The target is a helix-turn-helix transcriptional regulator from Vibrio breoganii.

Target sequence: MYVSIDTVAQQIDSSTPTIYRWIDNGTFISPIQFPGRTVRFDSNELDTYFEGLKEGRDVTELVRGIISARSSSTVDKG

Starting binder, a nanobody numbered sequentially along its chain: EVQLVESGGGLVQAGGSLRLSCVASGIDFSDLMMAWYRQPPGNERDWVATIIGSIIGDADSVKGRFTVSRDNAKNTLYLQMNSLEPEDTATYYCWDLPNHIWGQGTLVTVSS

Here is the predicted structure of the unmutated complex.
């Protein structure tokens, strides 16, 4: 499922400008580019990010791992 | 300039409680991504808890005993530590994740 940045901001009690600052700093995942200059977040990636956070994983490593997996994973259907 | 100042550390008996404070300046506290870490003597820094917006994660070793909260009006992050054990002895640091800023630390010593 794909969600807007406004939806993400509401879910974590934050704001759109704050999330953009975190993305720019490498501490939050970047959205996925869609045709027509639309951007969205993959809810599975958000779940991975927040689950890792709740387990004490380094947020920069979480972001790097999630972004890396976008280009190297072709088999995760499940 | 961003500055973080921890306070509230001290000597406490096992089973006791302390509340640590981290006062932040130079940032908008309403958009915090912050964490508590601790460094036991002679060891590396260990993660204690993280807060991002309304989301809190905490380490299994402190779960149920430590509570993270914040007061946005005072730009203060709190760590309420209950049921303290000698293994909780460490210097406790707050950490501003996006700006990579550490505080100076506050020492907590738990005696048996």
């Amino acid at each position: 499922m794909y969600v807007s940045i406004d939806t993400v901001a509401q879910q974590i009690d934050s704001s759109t400008p704050t999330i953009y600052r975190w993305i720019d700093n490498g501490t939050f995942i970047s959205p996925i580019q869609f045709p027509g200059r639309t951007v969205r977040f993959d809810s599975n990636e958000l779940d991975t990010y927040f689950e890792g956070l709740k387990e004490g994983r380094d947020v920069t490593e979480l972001v790097r791992g999630i972004i890396s997996a976008r280009s190297s994973s072709t088999v995760d259907k499940g | 300039e961003v500055q973080l100042v921890e306070s509230g550390g001290g000597l406490v008996q096992a089973g006791g409680s302390l509340r640590l404070s981290c006062v932040a300046s130079g940032i908008d506290f309403s958009d915090l991504m912050m964490a508590w870490y601790r460094q036991p003597p002679g060891n590396e820094r260990d993660w204690v808890a993280t807060i991002i917006g309304s989301i809190i994660g905490d380490a299994d070793s402190v779960k149920g005993r430590f509570t993270v909260s914040r007061d946005n009006a005072k730009n203060t992050l709190y760590l309420q530590m209950n049921s303290l054990e000698p293994e909780d002895t460490a210097t406790y640091y707050c950490w501003d994740l996006p700006n990579h800023i550490w505080g100076q630390g506050t020492l907590v010593t738990v005696s048996s």

All structures and binding effects here are computed predictions, and experiments might show something different.

## Round 1: positions 30 and 98

The double mutant p.Ser30His + p.Pro98Asn scores above the starting design and becomes the incumbent. In CDR3, Pro98 rested against the target's Trp22. Asn98 gives up that contact, keeps a backbone hydrogen bond to the target's Asn25 and adds a hydrogen bond to Thr27, which proline's side chain cannot make. In CDR1, His30 only brushes the target's Thr18. The new polar contact is a plausible source of the gain, but the two mutations are not tested separately.

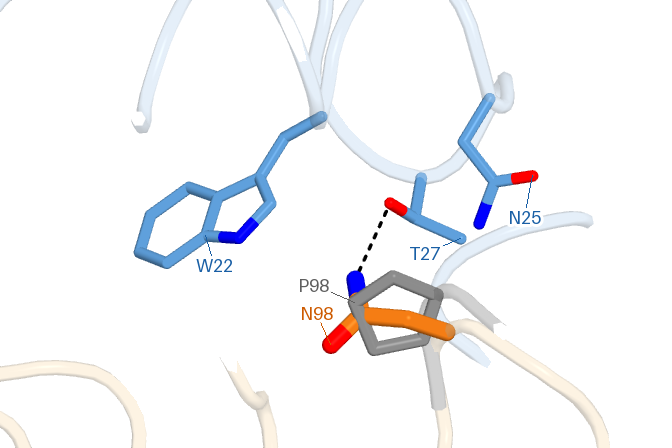
The p.Pro98Asn site beside target Trp22, Asn25 and Thr27, with the old side chain in gray, the new one in orange and target residues in blue. Dashes in these pictures mark polar contacts in a single prediction; the text goes by what most predictions agree on, which may be fewer bonds.

## Round 2: position 58

With p.Asp58Pro, computed binding goes down sharply. This CDR2 aspartate only grazed the target's Lys54, and proline makes no steady contact. Packing changes elsewhere: some contacts form, while the binder's Asp31, Trp47 and Thr50 lose theirs with target Thr18, Glu55 and Leu53, respectively. Proline restricts the backbone and lacks an amide hydrogen, so it may disturb the strand that supports CDR2.

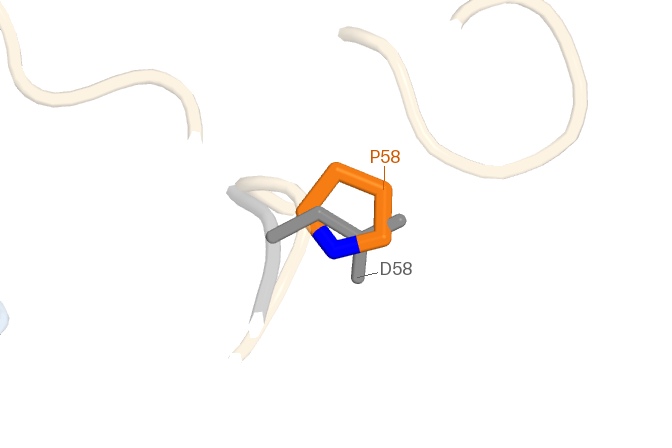
The p.Asp58Pro site, with the old binder laid onto the new pose and no target residue near enough to be drawn.

## Round 3: positions 52, 97 and 100

The combination p.Ile52Val + p.Leu97Ile + p.His100Gly scores above the incumbent and replaces it. Val52 in CDR2 still packs against the target's Trp22 and Leu53, and Ile97 in CDR3 still meets Val59. Gly100 drops a faint contact with the target's Thr60. Both hydrophobic positions keep their character and might fit more comfortably, but no contact is added to explain the gain, and no single mutation can be credited.

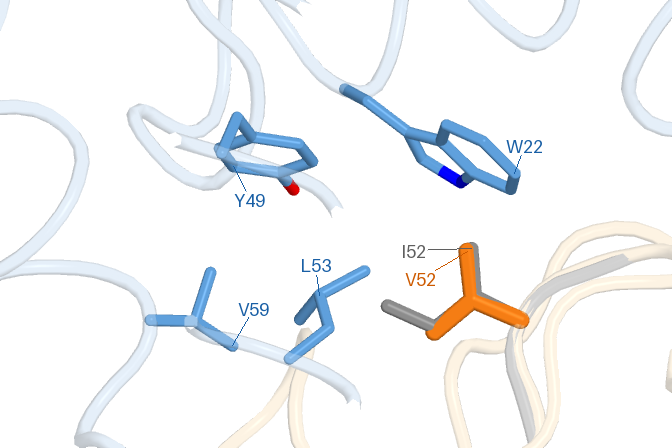
The p.Ile52Val site among target Trp22, Tyr49, Leu53 and Val59.

## Round 4: position 50

Next, p.Thr50Tyr scores far below the incumbent. Thr50 in CDR2 lay just within reach of the target's Leu53, whereas the much larger tyrosine packs on Phe50. The binder's framework Tyr37 gains hydrogen bonds to the target backbone, but its Trp47 leaves Glu55 and Gly56, and its Val52 leaves Leu53. The ring probably needs more room than this site offers and displaces useful packing.

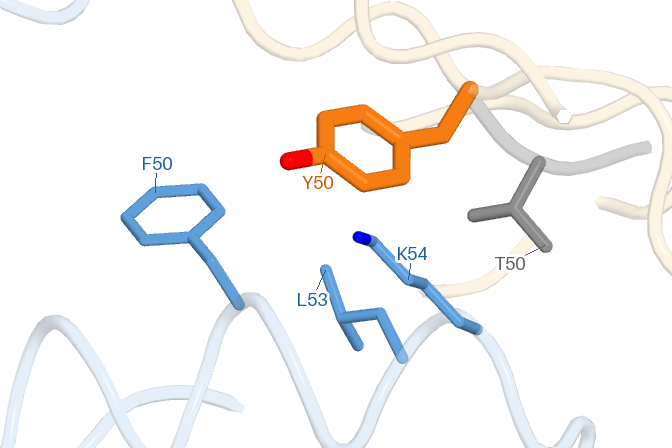
The p.Thr50Tyr site near target Phe50, Leu53 and Lys54.

## Round 5: position 54

Computed binding stays about level with p.Ser54Asn, and serine is retained. Both versions of this CDR2 residue pack on the target's Ile12 and form a backbone-to-backbone hydrogen bond with it. Serine's additional bond to the Ile12 backbone gives way to one from asparagine to the Gln11 backbone, along with packing on Asp13. Either small polar side chain seems able to find a partner here.

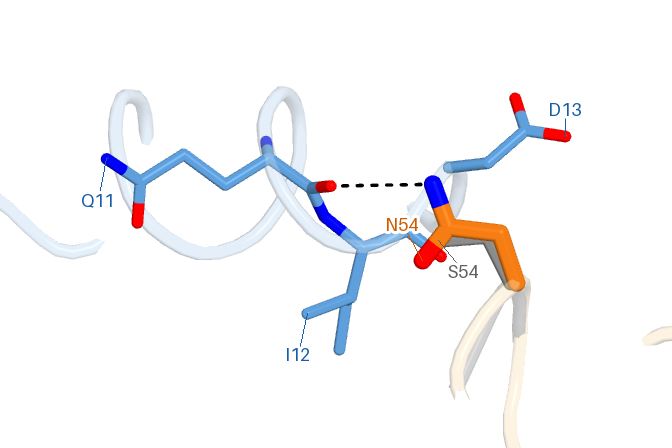
The p.Ser54Asn site alongside target Gln11, Ile12 and Asp13.

## Round 6: position 57

The mutation p.Gly57Ala sends computed binding down. Gly57 in CDR2 lay at the fringe of the target's Leu53 and Lys54. Alanine packs on Lys54, but the binder's Ile55 loses its own contact with that residue. Even a methyl group may crowd this spot, or the backbone may need glycine's freedom.

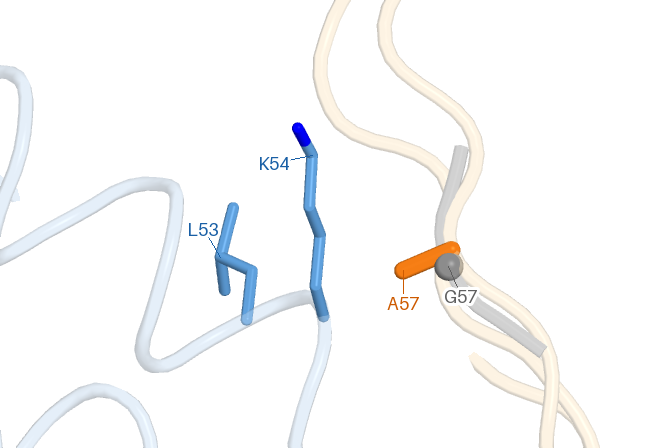
The p.Gly57Ala site next to target Leu53 and Lys54.

## Round 7: positions 31, 58 and 97

Together, p.Asp31Thr + p.Asp58Lys + p.Ile97Arg score below the incumbent. In CDR1, Asp31 formed a salt bridge with the target's Arg21 and both hydrogen bonded to and packed on Thr18. Threonine keeps only the backbone hydrogen bond to Trp22. The binder's Lys58 remains marginal, while Arg97 retains Val59 and adds a salt bridge to the target's Asp58. That new charge pair may not make up for the lost hold on Thr18 and Arg21, though the effects cannot be separated.

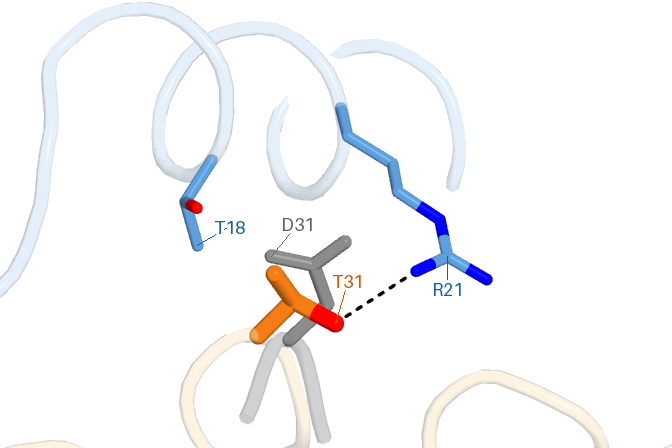
The p.Asp31Thr site facing target Thr18 and Arg21.

## Round 8: positions 53, 54 and 56

Computed binding goes down steeply with p.Gly53Arg + p.Ser54Gly + p.Ile56Asn, all in CDR2. Where glycine hardly reached the target, Arg53 packs on Asp13, Ser14 and Trp22 and hydrogen bonds to the Asp13 backbone. Gly54 keeps the main-chain bond to the target's Ile12 but loses serine's other contacts with it, and Asn56 stays peripheral. Moving the glycine and adding bulk may strain this turn, despite the arginine's new contacts.

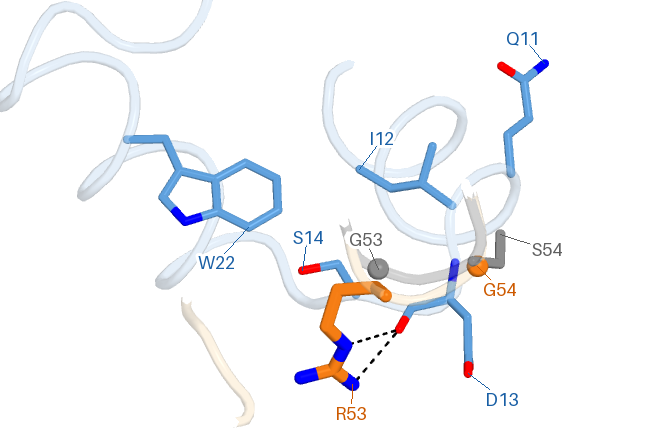
The p.Gly53Arg and p.Ser54Gly sites with target Gln11, Ile12, Asp13, Ser14 and Trp22.

## Round 9: position 55

The variant p.Ile55Met scores below the incumbent. Ile55 in CDR2 packed against the target's Ile12, Phe50 and Lys54. Methionine keeps Phe50 and Lys54 but exchanges Ile12 for Leu53. Both side chains are hydrophobic, so shape is the likely difference: branched isoleucine spans Ile12 and Phe50, which the more flexible methionine does not.

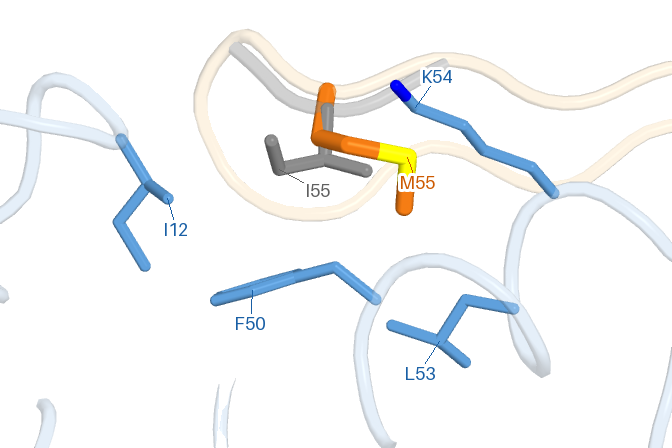
The p.Ile55Met site among target Ile12, Phe50, Leu53 and Lys54.

## Round 10: positions 31 and 97

Pairing p.Asp31Asn + p.Ile97Tyr brings computed binding a long way down. Asn31 hydrogen bonds to the target's Thr18 and Arg21 but, being neutral, forms no salt bridge. Tyr97 packs on Val59 as isoleucine did, gaining no new partner for its bulk. The binder's Asn98 also loses its bond to Thr27, and its Ile55 leaves Lys54. The ring may unsettle CDR3, although the change at 31 could contribute too.

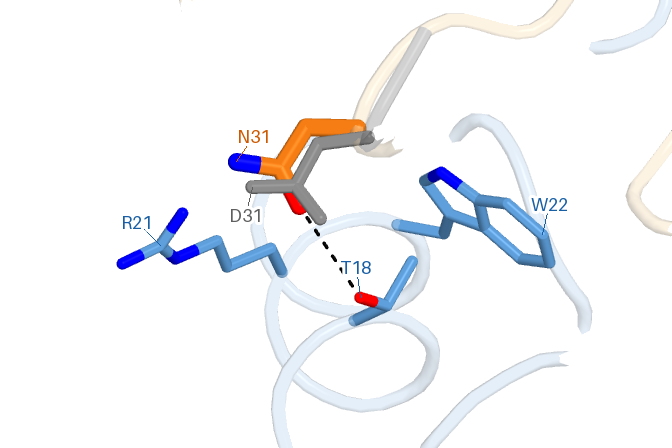
The p.Asp31Asn site with target Thr18, Arg21 and Trp22.

## Round 11: positions 33, 53 and 98

The set p.Met33Tyr + p.Gly53Met + p.Asn98Met scores far below the incumbent. Met33 in CDR1 packed on the target's Trp22 and Thr27. Tyrosine keeps both, reaches Leu53 and Val59, and hydrogen bonds to Tyr49 and the Thr27 backbone. Met53 and Met98 also press on Trp22, while the bond from position 98 to Thr27 and the backbone bond from the binder's Asp31 to Trp22 disappear. Three larger side chains around one tryptophan may overfill the site.

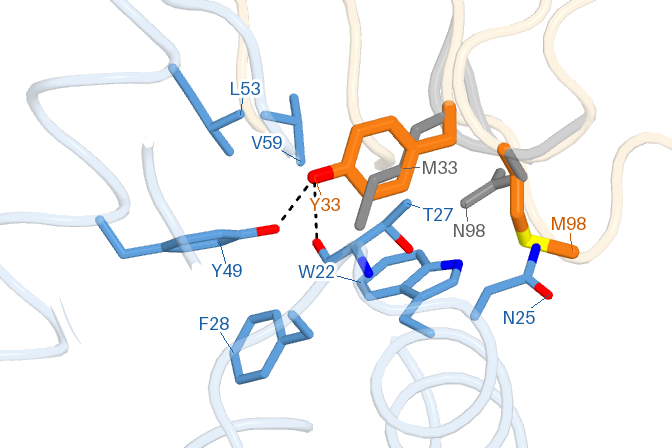
The p.Met33Tyr and p.Asn98Met sites with target Trp22, Asn25, Thr27, Phe28, Tyr49, Leu53 and Val59.

## Round 12: positions 50, 55 and 57

For p.Thr50Ile + p.Ile55Asn + p.Gly57Asn, computed binding goes down heavily. Ile50 packs on the target's Leu53 and Lys54. Asn55 keeps Ile12 and bonds to the Gln11 backbone but lets go of Phe50 and Lys54, and Asn57 finds no steady partner. The pose shifts, and as in round 4 the binder's Tyr37 gains bonds to the target backbone while its Trp47 leaves Glu55 and Gly56. Both rounds enlarge position 50, suggesting a shared cause, though a polar residue at 55 may also be costly.

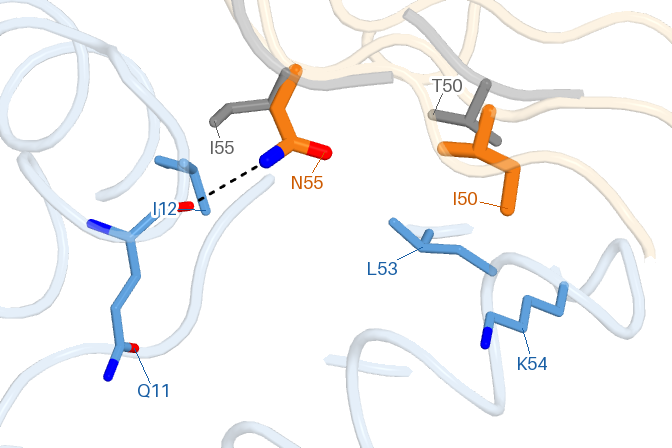
The p.Ile55Asn and p.Thr50Ile sites near target Gln11, Ile12, Leu53 and Lys54, with the old binder laid onto the new pose.

## Round 13: position 31

With p.Asp31Tyr, computed binding goes up, and this variant becomes the incumbent. Tyrosine gives up the salt bridge to the target's Arg21 and the hydrogen bond to Thr18, packing against both residues instead. The backbone bond to Trp22 remains, and the binder's Ile55 gains Leu53. An aromatic ring can lie along an arginine side chain, and that broad contact may be worth more than a charge pair competing with water.

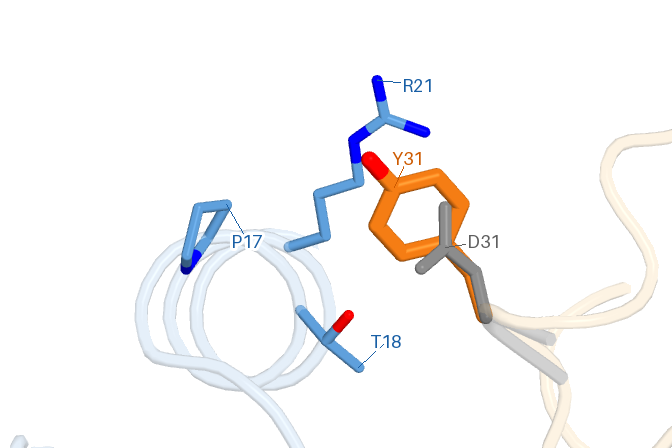
The p.Asp31Tyr site beside target Pro17, Thr18 and Arg21.

## Round 14: position 31

The mutation p.Tyr31Phe scores about even with the incumbent, so tyrosine stays. Phenylalanine makes the same contacts with the target's Thr18, Arg21 and Trp22. Since removing the hydroxyl changes little, the ring appears to supply the benefit.

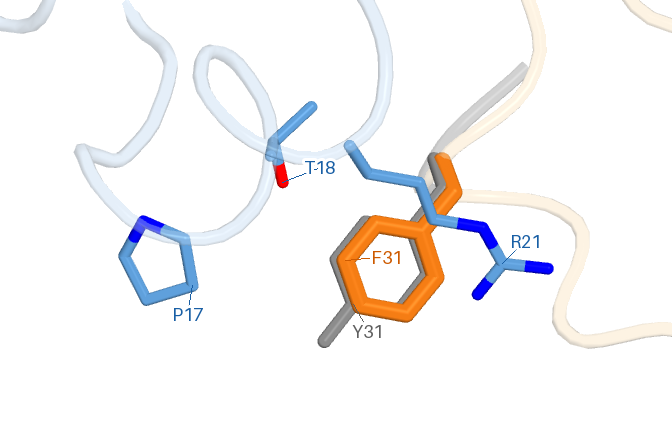
The p.Tyr31Phe site beside target Pro17, Thr18 and Arg21.

## Round 15: positions 33, 56 and 57

The triple mutant p.Met33Ile + p.Ile56Thr + p.Gly57Ala scores far below the incumbent. Ile33 retains the target's Trp22 and Thr27, Thr56 loses a faint contact with Lys54, and Ala57 packs on Leu53 and Lys54. Nearby, the binder's Trp47, Ser54 and Ile55 stop packing on Glu55, Ile12 and Leu53, respectively. Ala57 was unfavorable alone in round 6 and probably accounts for part of this drop.

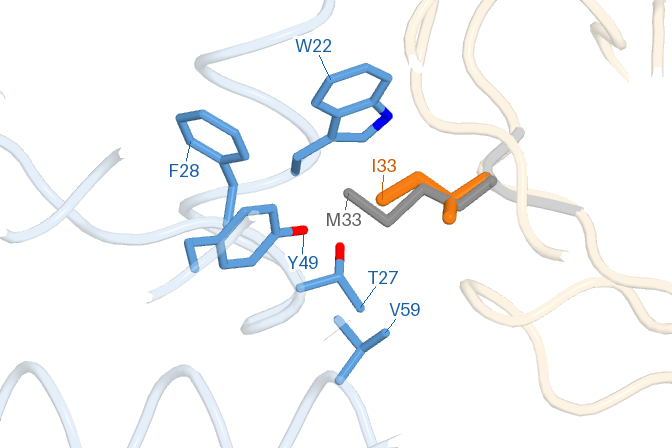
The p.Met33Ile site among target Trp22, Thr27, Phe28, Tyr49 and Val59.

## Round 16: positions 31, 33 and 56

Computed binding goes far down with p.Tyr31Glu + p.Met33Gln + p.Ile56Thr. Glu31 restores a salt bridge to the target's Arg21 but loses the ring's packing. Gln33 stays on Trp22 and replaces packing on Thr27 with hydrogen bonds to Thr27 and Tyr49. Thr56 remains peripheral, and the binder's Ile55 leaves Leu53. The new polar bonds may not repay the lost packing and the cost of drawing polar groups out of water.

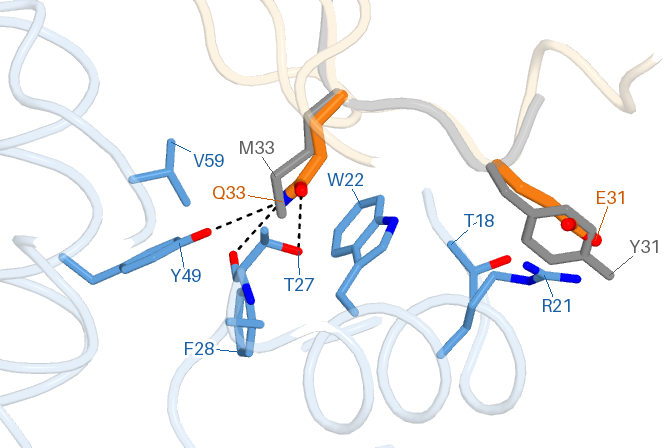
The p.Met33Gln and p.Tyr31Glu sites with target Thr18, Arg21, Trp22, Thr27, Phe28, Tyr49 and Val59.

## What the target wants

The best design is the incumbent from round 13, carrying p.Ser30His + p.Asp31Tyr + p.Ile52Val + p.Leu97Ile + p.Pro98Asn + p.His100Gly. It scores far above the starting design, and its interface is predicted with confidence.

Final sequence: EVQLVESGGGLVQAGGSLRLSCVASGIDFHYLMMAWYRQPPGNERDWVATIVGSIIGDADSVKGRFTVSRDNAKNTLYLQMNSLEPEDTATYYCWDINNGIWGQGTLVTVSS

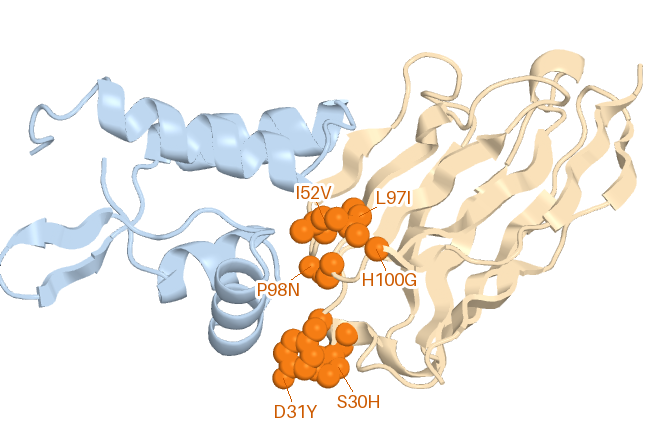
The whole final complex, with the target in pale blue, the binder in pale orange and side chains that differ from the start as orange spheres.

The predictions favor moderately sized hydrophobic side chains at the center: binder Met33 and Val52 against target Trp22, Ile55 across Ile12, Phe50, Leu53 and Lys54, and Ile97 against Val59. At position 31 they favor an aromatic ring over the target's Thr18 and Arg21, while the binder's Asp28 supplies a salt bridge to that arginine in the final model. Small polar residues suit the edges, with serine or asparagine at 54 beside the target's Ile12 backbone and asparagine at 98 bonding to Asn25 and Thr27. Framework Trp47 is best left resting on the target's Glu55 and Gly56.

Single mutations argue against tyrosine at binder position 50, methionine at 55, alanine at 57 and proline at 58. Combined mutations suggest, less firmly, keeping Gly53 and Met33 and avoiding large side chains at 97. Extra contacts are a poor guide on this surface, where the predictions favor a close fit that preserves the neighboring packing.